# Designing a minibinder for a winged helix-turn-helix protein

The target is a winged helix-turn-helix domain-containing protein, or possibly one domain of it: MDSQSEQILKYLQAGNALTPLEALRKFNCLRLGARIYDLRQQGYVINSLIIKDDISGKRYARYSLVSLN

The starting design is an 89-residue minibinder: MSNEKKQAKKAHKEFVKYAKKVTKAQKKGKEPNPFDVKKRDDAIEQMMSILGKFPKFLALMKGIAPYGETDDDPLKKLESMVKKYVKKL

Folding the sequences together gives this model.
Amino acid sequence: MDSQSEQILKYLQAGNALTPLEALRKFNCLRLGARIYDLRQQGYVINSLIIKDDISGKRYARYSLVSLN
Amino acid sequence: MSNEKKQAKKAHKEFVKYAKKVTKAQKKGKEPNPFDVKKRDDAIEQMMSILGKFPKFLALMKGIAPYGETDDDPLKKLESMVKKYVKKL
């Protein structure tokens, strides 16, 4: 797992949700969807929620790690 | 044509292919197939590894990559920039 993927995983494990725009701003990551794919392949349970930006009308995913509590 | 030029053009074609699939799903409010998202984002990484040194190309990609929806106008602009900056490699 590369450093960018580790930063993203740590952020999610802290209970934070993450969008691609936040990943760009926080981790300089343009490929959050691919990072999430790789994390899911490693066994992490990650939900996605499709959100519509009210201003632009564009949709994007918001990812969160599933925890039992 | 140099290996770099071929790789950039291939990555651009892959991006367009999978970006359209992701856009279709997200416009319906559905989670796109994770494989399509992976392929789209891998193509972004490949284009950025080759063309990301050009500031205007980087700026365009920062406006496209965070959204699942990539409409026709940004795709046309991306095609134009890929053609332009591949010549400068």
């Amino acid at each position: 797992m590369d450093s960018q993927s580790e930063q993203i995983l740590k952020y999610l494990q802290a209970g934070n949700a993450l969008t691609p725009l936040e990943a760009l701003r926080k981790f300089n990551c343009l490929r959050l969807g691919a990072r999430i794919y790789d994390l899911r392949q490693q066994g992490y349970v990650i939900n996605s929620l499709i959100i519509k930006d009210d201003i632009s009308g564009k949709r994007y995913a918001r990812y969160s790690l599933v925890s039992l509590n | 044509m140099s290996n770099e030029k071929k790789q950039a053009k291939k990555a651009h074609k892959e991006f367009v292919k999978y970006a359209k699939k992701v856009t279709k799903a997200q416009k319906k409010g559905k989670e796109p197939n994770p494989f399509d998202v992976k392929k789209r984002d891998d193509a972004i990484e490949q284009m950025m590894s080759i063309l990301g040194k050009f500031p205007k190309f980087l700026a365009l990609m920062k406006g496209i990559a965070p959204y699942g929806e990539t409409d026709d106008d940004p795709l046309k602009k991306l095609e134009s920039m890929v053609k332009k900056y591949v010549k400068k490699l």

The site spans helices, strands and loops. The binder's helix 2 lies against the target's L30, R31, G33, A34, Y37 and D38, while its helix 3 reaches target P20, L21 and L24. The binder's helix 1 and loops meet the target's R40 and the strand residues S48, I50, K58 and R59.

Every structure here is computed, and every verdict on binding comes from a prediction, not a measurement. Each mutant is made from, and compared with, the best design so far, called the baseline. Edits are always to the binder.

1. What does M48V do in helix 2? The mutant is predicted to bind worse. The binder's M48 rests against target L30, and with valine the model finds no reliable binding pose. A short, branched side chain may be unable to reach the leucine as flexible methionine does. The starting design remains the baseline.

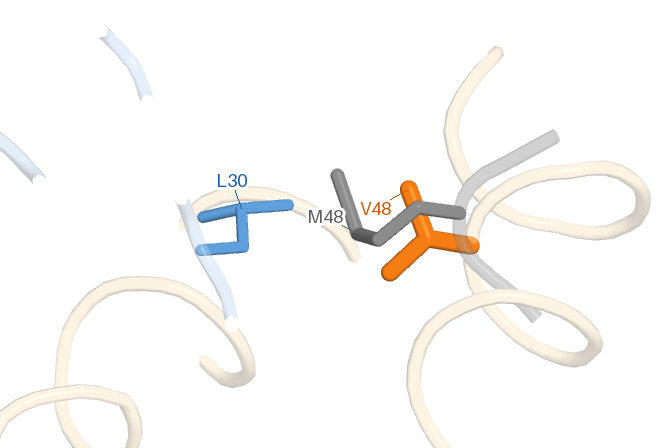
M48V beside target L30, with the old side chain in gray, the new one in orange and the target in blue. Here and below, any dashes link polar atoms that lie close in one sampled model; the description keeps to bonds found in a majority of the models.

2. How does E31K, a charge reversal in the loop after helix 1, fare? Predicted affinity is far lower. The binder's E31 forms a salt bridge with target R40 and lies against target S48. The mutant cannot be placed with confidence, but lysine would bring a positive charge toward the arginine, probably turning attraction into repulsion.

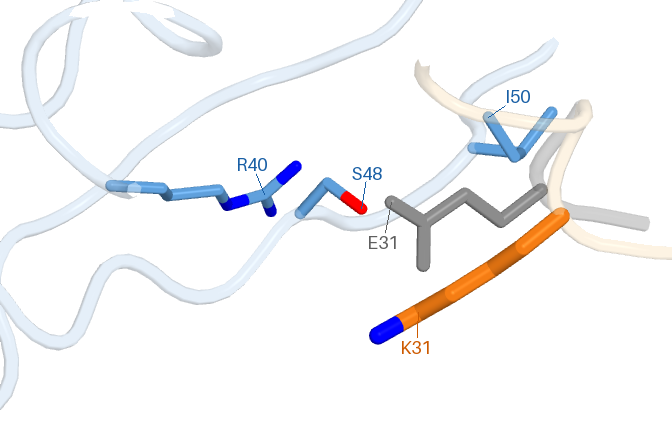
E31K laid onto the baseline's pose, with target R40, S48 and I50.

3. What happens with D41W in helix 2? It ranks far worse. The binder's D41 sits against target R31 and A34 and hydrogen bonds to the backbone of target G33 and A34. Aspartate is well suited to exposed backbone amides near the start of a helix. Tryptophan likely loses those bonds and crowds the spot, though there is no dependable pose to show it.

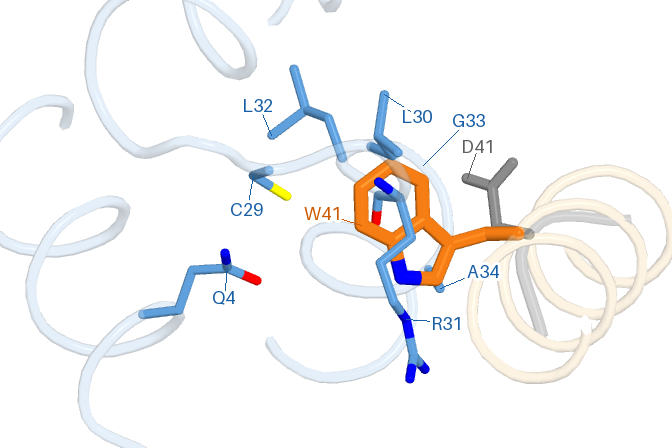
D41W overlaid on the baseline's pose, near target R31, G33 and A34.

4. What comes of pairing Q26F in helix 1 with D41S in helix 2? The pair is predicted to diminish binding. Phenylalanine keeps glutamine's contact with target I50 and the backbone hydrogen bond to R59, and adds packing against target R59 and Y60. Serine touches target A34 but loses aspartate's hydrogen bonds, and binder K38 slips off A34. The missing bonds are a plausible cause, although neither edit is isolated.

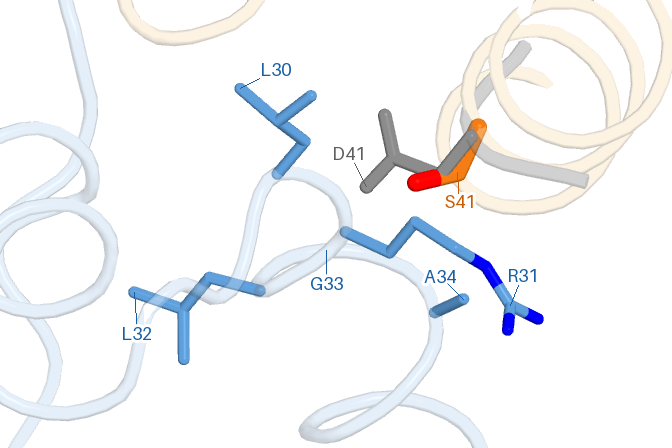
D41S with the target stretch from L30 to A34.

5. And Q26L in helix 1 together with P74E in helix 4? Predicted affinity is higher. Leucine gives up the backbone hydrogen bond to target R59 but packs against both I50 and R59. Where proline has no steady contact, glutamate forms a salt bridge with target K58. Binder G68 loses its backbone bond to target R59, and binder E69 stops packing there. Nonpolar packing, charge pairing or both may explain the gain, and both edits enter the baseline.

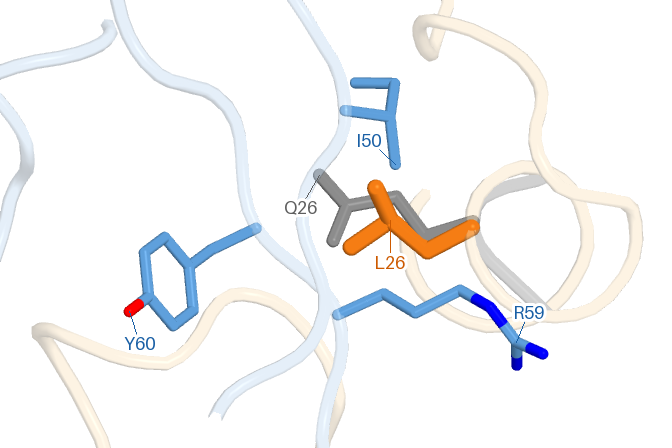
Q26L beside target I50, R59 and Y60.

6. Do P66F in helix 3 and E74D in helix 4 shift the prediction? The mutant ranks about the same. Phenylalanine keeps proline's contact with target L21 but not P20, and aspartate preserves the salt bridge to target K58. Binder Y67 gains hydrogen bonds to target D53 and S56, and binder G68 regains its bond to target R59. These changes bring no net benefit, so neither edit is kept.

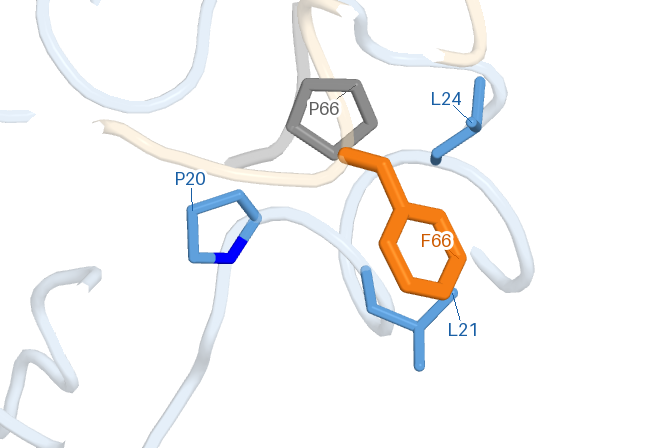
P66F next to target P20, L21 and L24.

7. What is the effect of the loop edit E31R with E45D in helix 2? This mutant is predicted to bind far worse. Arginine loses glutamate's salt bridge to target R40 and hydrogen bond to target S48, leaving like charges close together. Binder D45 stays against target R31 and adds a salt bridge. Given the E31K result, repulsion at binder position 31 is the likelier cause.

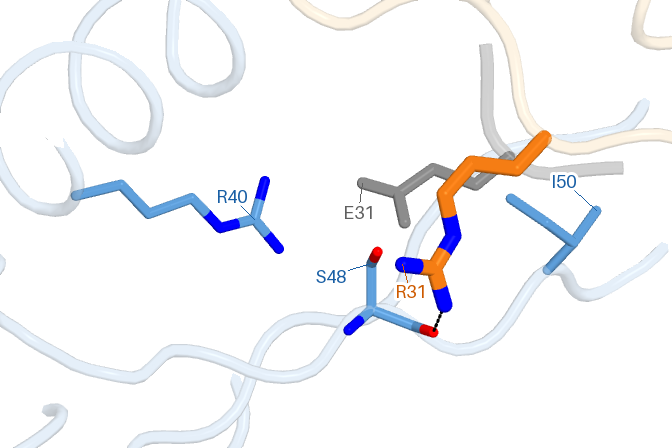
E31R with target R40, S48 and I50.

8. How does F35L in helix 2 compare? Predicted affinity is essentially unchanged. Phenylalanine only grazes target Y37, whereas leucine settles against it. The closer contact apparently adds little, and the baseline keeps F35.

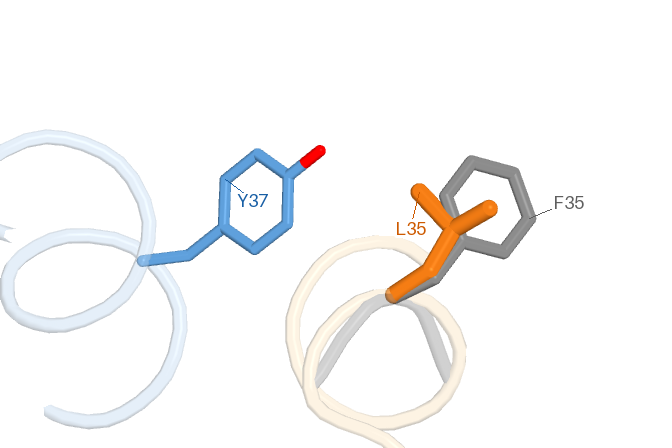
F35L beside target Y37.

9. What does E69Y do in the loop after helix 3? It ranks worse. The binder's E69 lies along target K58 and hydrogen bonds to the backbone of target R59. Tyrosine retains the packing without the bond. It also removes a negative charge beside these basic residues, which may add to the cost.

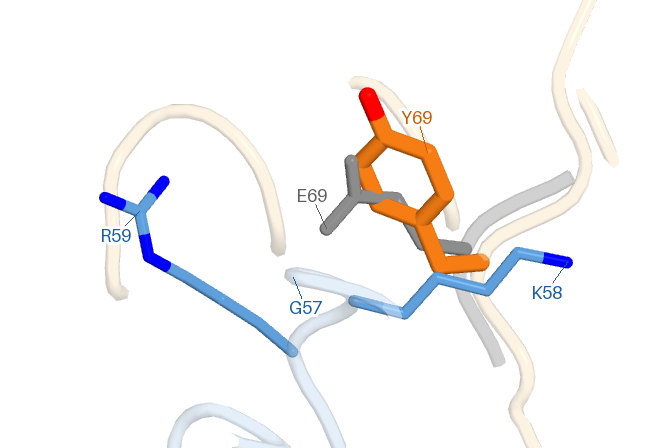
E69Y alongside target G57, K58 and R59.

10. What follows from L26F in helix 1 plus P32K in the next loop? Predicted affinity is much lower. In the baseline, L26 packs against target I50 and R59, and P32 just brushes I50. The mutant has no trustworthy pose, so its contacts cannot explain the drop. The larger ring may fit poorly, or the loop may need proline's stiffness.

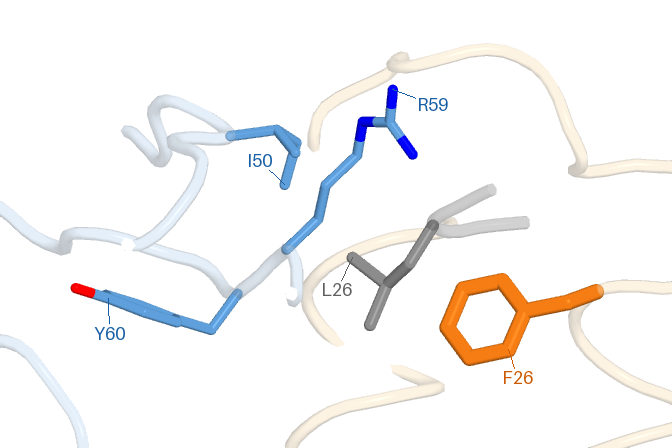
L26F laid onto the baseline's pose, with target I50, R59 and Y60.

11. How about L26R on its own? The edit is predicted to diminish binding. Arginine lies against target R59 and Y60 and makes a backbone hydrogen bond to R59, but leucine's contact with target I50 is gone. Binder D42 also loses its salt bridge to target R31. A compact nonpolar side chain seems to suit this patch better than a long cationic one.

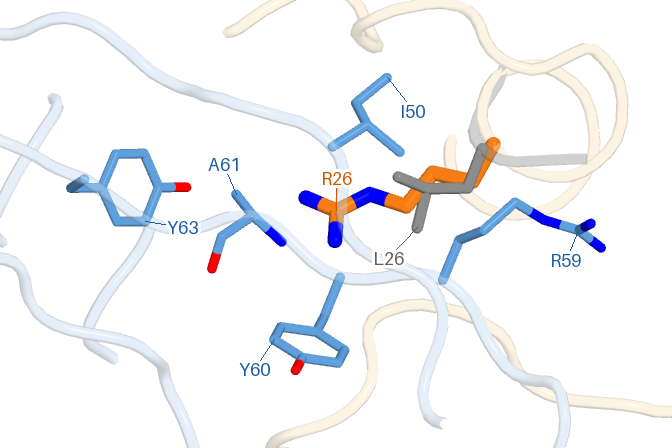
L26R among target I50, R59, Y60, A61 and Y63.

12. Where do K27W in helix 1 and K38Y in helix 2 leave the design? It ranks far worse. Binder position 27 hardly reaches target R59 with either side chain. Tyrosine at 38 keeps lysine's packing against target A34 and Y37 and removes a like charge near target R31, but forfeits the salt bridge to target D38. Binder D42 loses its bridge to R31 too. Lost charge pairing may be responsible, though the edits are not separated.

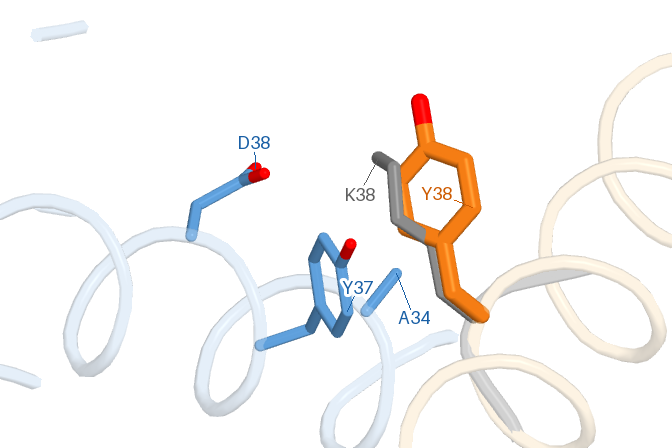
K38Y with target A34, Y37 and D38.

13. What does E74R change in helix 4? Predicted affinity is lower. Glutamate's salt bridge with target K58 gives way to a positive charge close to that lysine. Since aspartate also makes the bridge in mutant 6, the sign of the charge appears to matter more here than side-chain length.

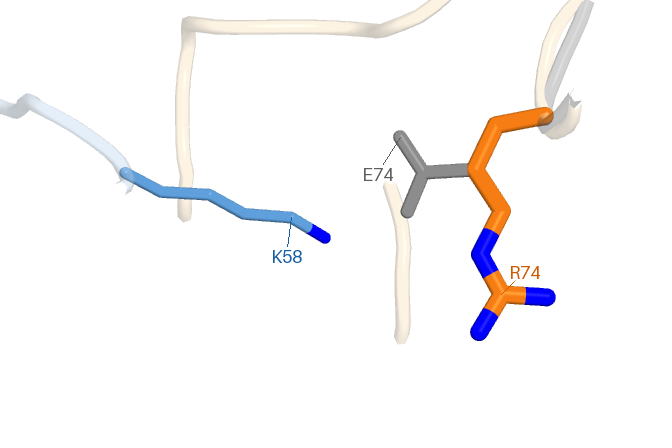
E74R near target K58.

14. How does P66A in helix 3 fare? The mutant is predicted to bind far better. Proline rests on target P20 and L21; alanine keeps the L21 contact and forms a backbone-to-backbone hydrogen bond with it. Binder I44 now packs against target L30, and binder G68 and E69 pair their backbones with target R59. Alanine has the amide hydrogen that proline lacks, and unlike phenylalanine it may be small enough to let the backbones meet. P66A joins the baseline.

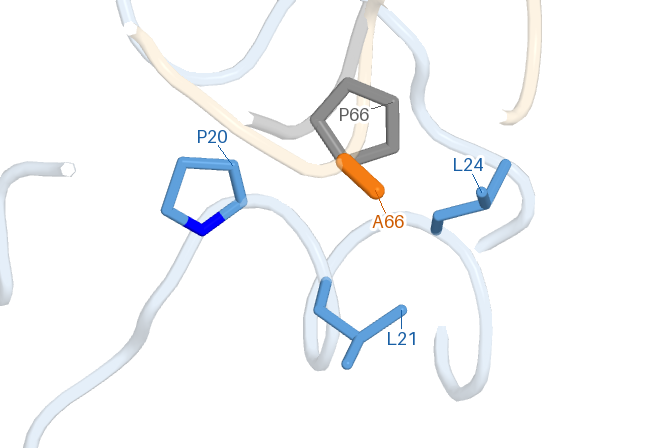
P66A next to target P20, L21 and L24.

15. What does L26R do in this new baseline? It again ranks worse. Arginine trades target I50 for Y60 while staying against R59. Elsewhere, binder K27 and K62 gain contacts, but binder E31 loses its hydrogen bond to target S48, and binder I44 and Y67 leave target L30 and D53, respectively. The repeated loss of I50 suggests that leucine's packing there is useful.

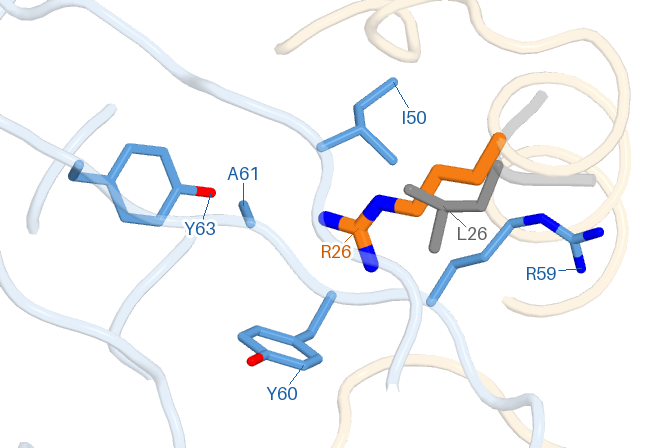
L26R with target I50, R59 and Y60 and their neighbors.

16. What results from K62E in helix 3 with Y67N in the following loop? Predicted affinity holds about level. Glutamate keeps lysine's contact with target L24 and adds L30. Asparagine retains only target K58, where tyrosine also covers D53 and Y60. Binder D71 gains packing against K58, while binder I44 leaves L30. Gains and losses may offset each other, and the baseline stands.

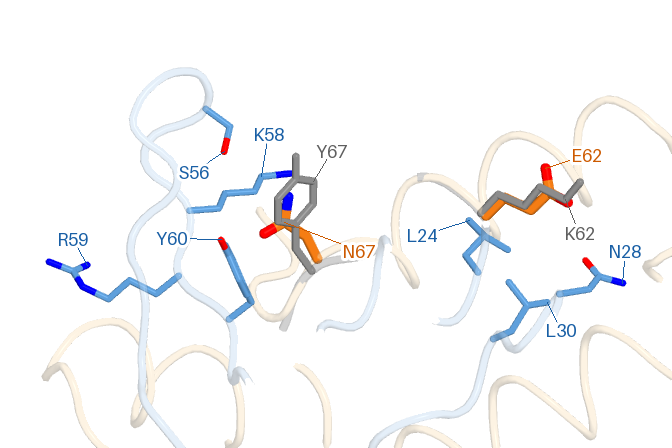
Y67N and K62E with target L24, L30, K58 and Y60.

17. Do M61L in helix 3 and the loop edit Y67F make a difference? The ranking is about the same. Either residue at binder position 61 only skims target L30. Phenylalanine covers target D53, K58 and Y60 just as tyrosine does, so the hydroxyl looks dispensable. Binder E45 loses its salt bridge to target R31 with no evident net cost. Neither edit is carried forward.

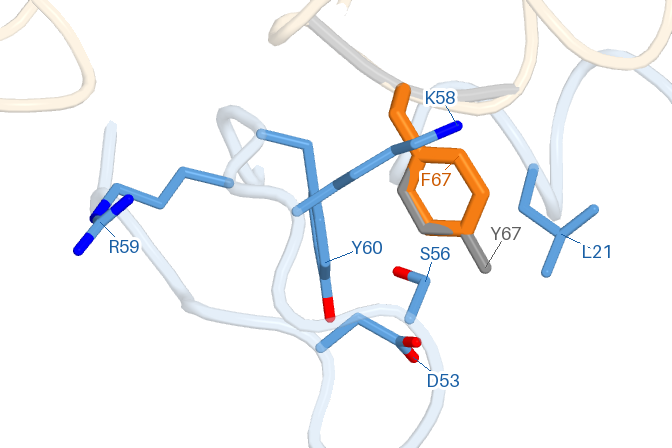
Y67F near target D53, S56, K58 and Y60.

18. What about I44F in helix 2 with E74Y in helix 4? Together they are predicted to diminish binding sharply. Phenylalanine keeps isoleucine's contact with target L30 and adds R31, while tyrosine loses the salt bridge to target K58 and scarcely reaches it. The binder also loses A66's backbone bond to target L21, E45's bridge to target R31 and K62's contact with target L24. Extra bulk at 44 may unseat the binder, but the lost charge could matter as well.

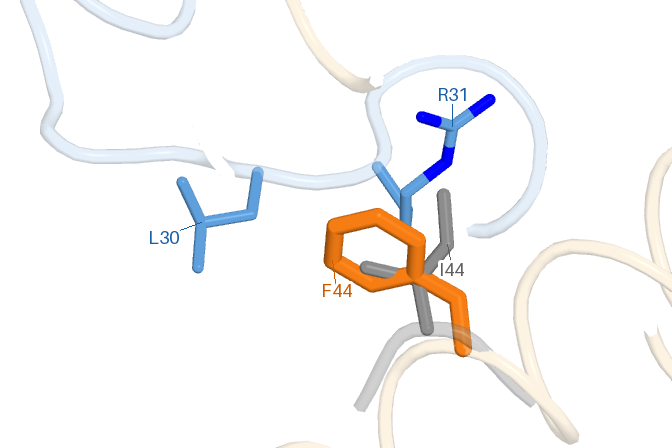
I44F beside target L30 and R31.

19. What happens with A66W in helix 3? Predicted affinity is far lower. Tryptophan still touches target L21, but alanine's backbone hydrogen bond disappears, and binder K62 takes the place of I44 against target L30. Phenylalanine at 66 also lacks that bond, which suggests that large rings hold the backbones apart. The baseline keeps A66.

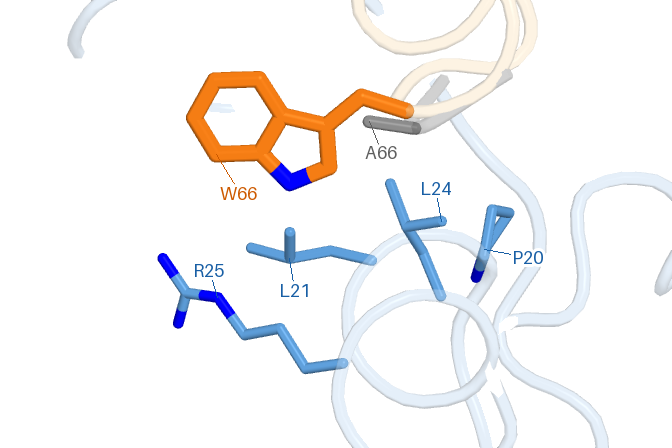
A66W with target P20, L21, L24 and R25.

The best design overall is mutant 14, which carries Q26L, P66A and P74E. It ranks far better than the start, and its interface is predicted with confidence.

Its sequence is: MSNEKKQAKKAHKEFVKYAKKVTKALKKGKEPNPFDVKKRDDAIEQMMSILGKFPKFLALMKGIAAYGETDDDELKKLESMVKKYVKKL

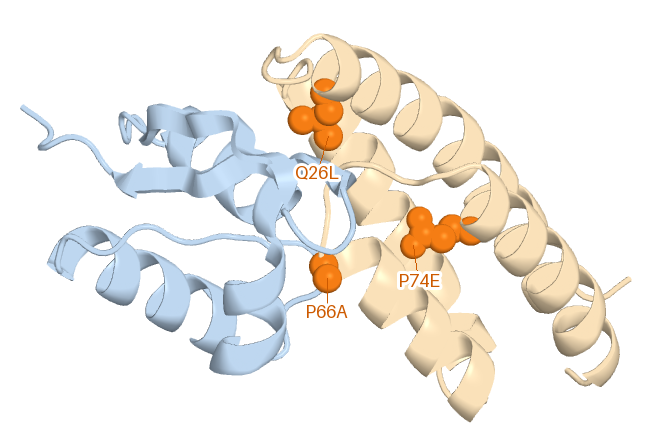
The whole final complex, with the target in pale blue, the binder in pale orange and the side chains that differ from the start as orange spheres.

For this target, the predictions favor a binder that brings its backbone close. A small residue at binder position 66, here alanine, goes with backbone pairing to target L21, while binder G68 and E69 pair with target R59. Aspartate is the preferred residue at binder position 41, where it bonds to the backbone of target G33 and A34.

They also favor matched charges and moderately sized nonpolar side chains. The binder's E31 meets target R40, D42 and E45 meet target R31, E69 meets target R59, and D71 and E74 meet target K58, while binder K38 answers target D38. Leucine at binder position 26 covers target I50, and binder I44, M48 and A65 gather around target L30. Binder positions 35, 61, 62 and 67 appear more tolerant, although the last three change only in paired edits.

The predictions argue against positive charge at binder positions 26, 31 and 74, valine at 48, tyrosine at 69, tryptophan at 41, and proline or a large ring at 66.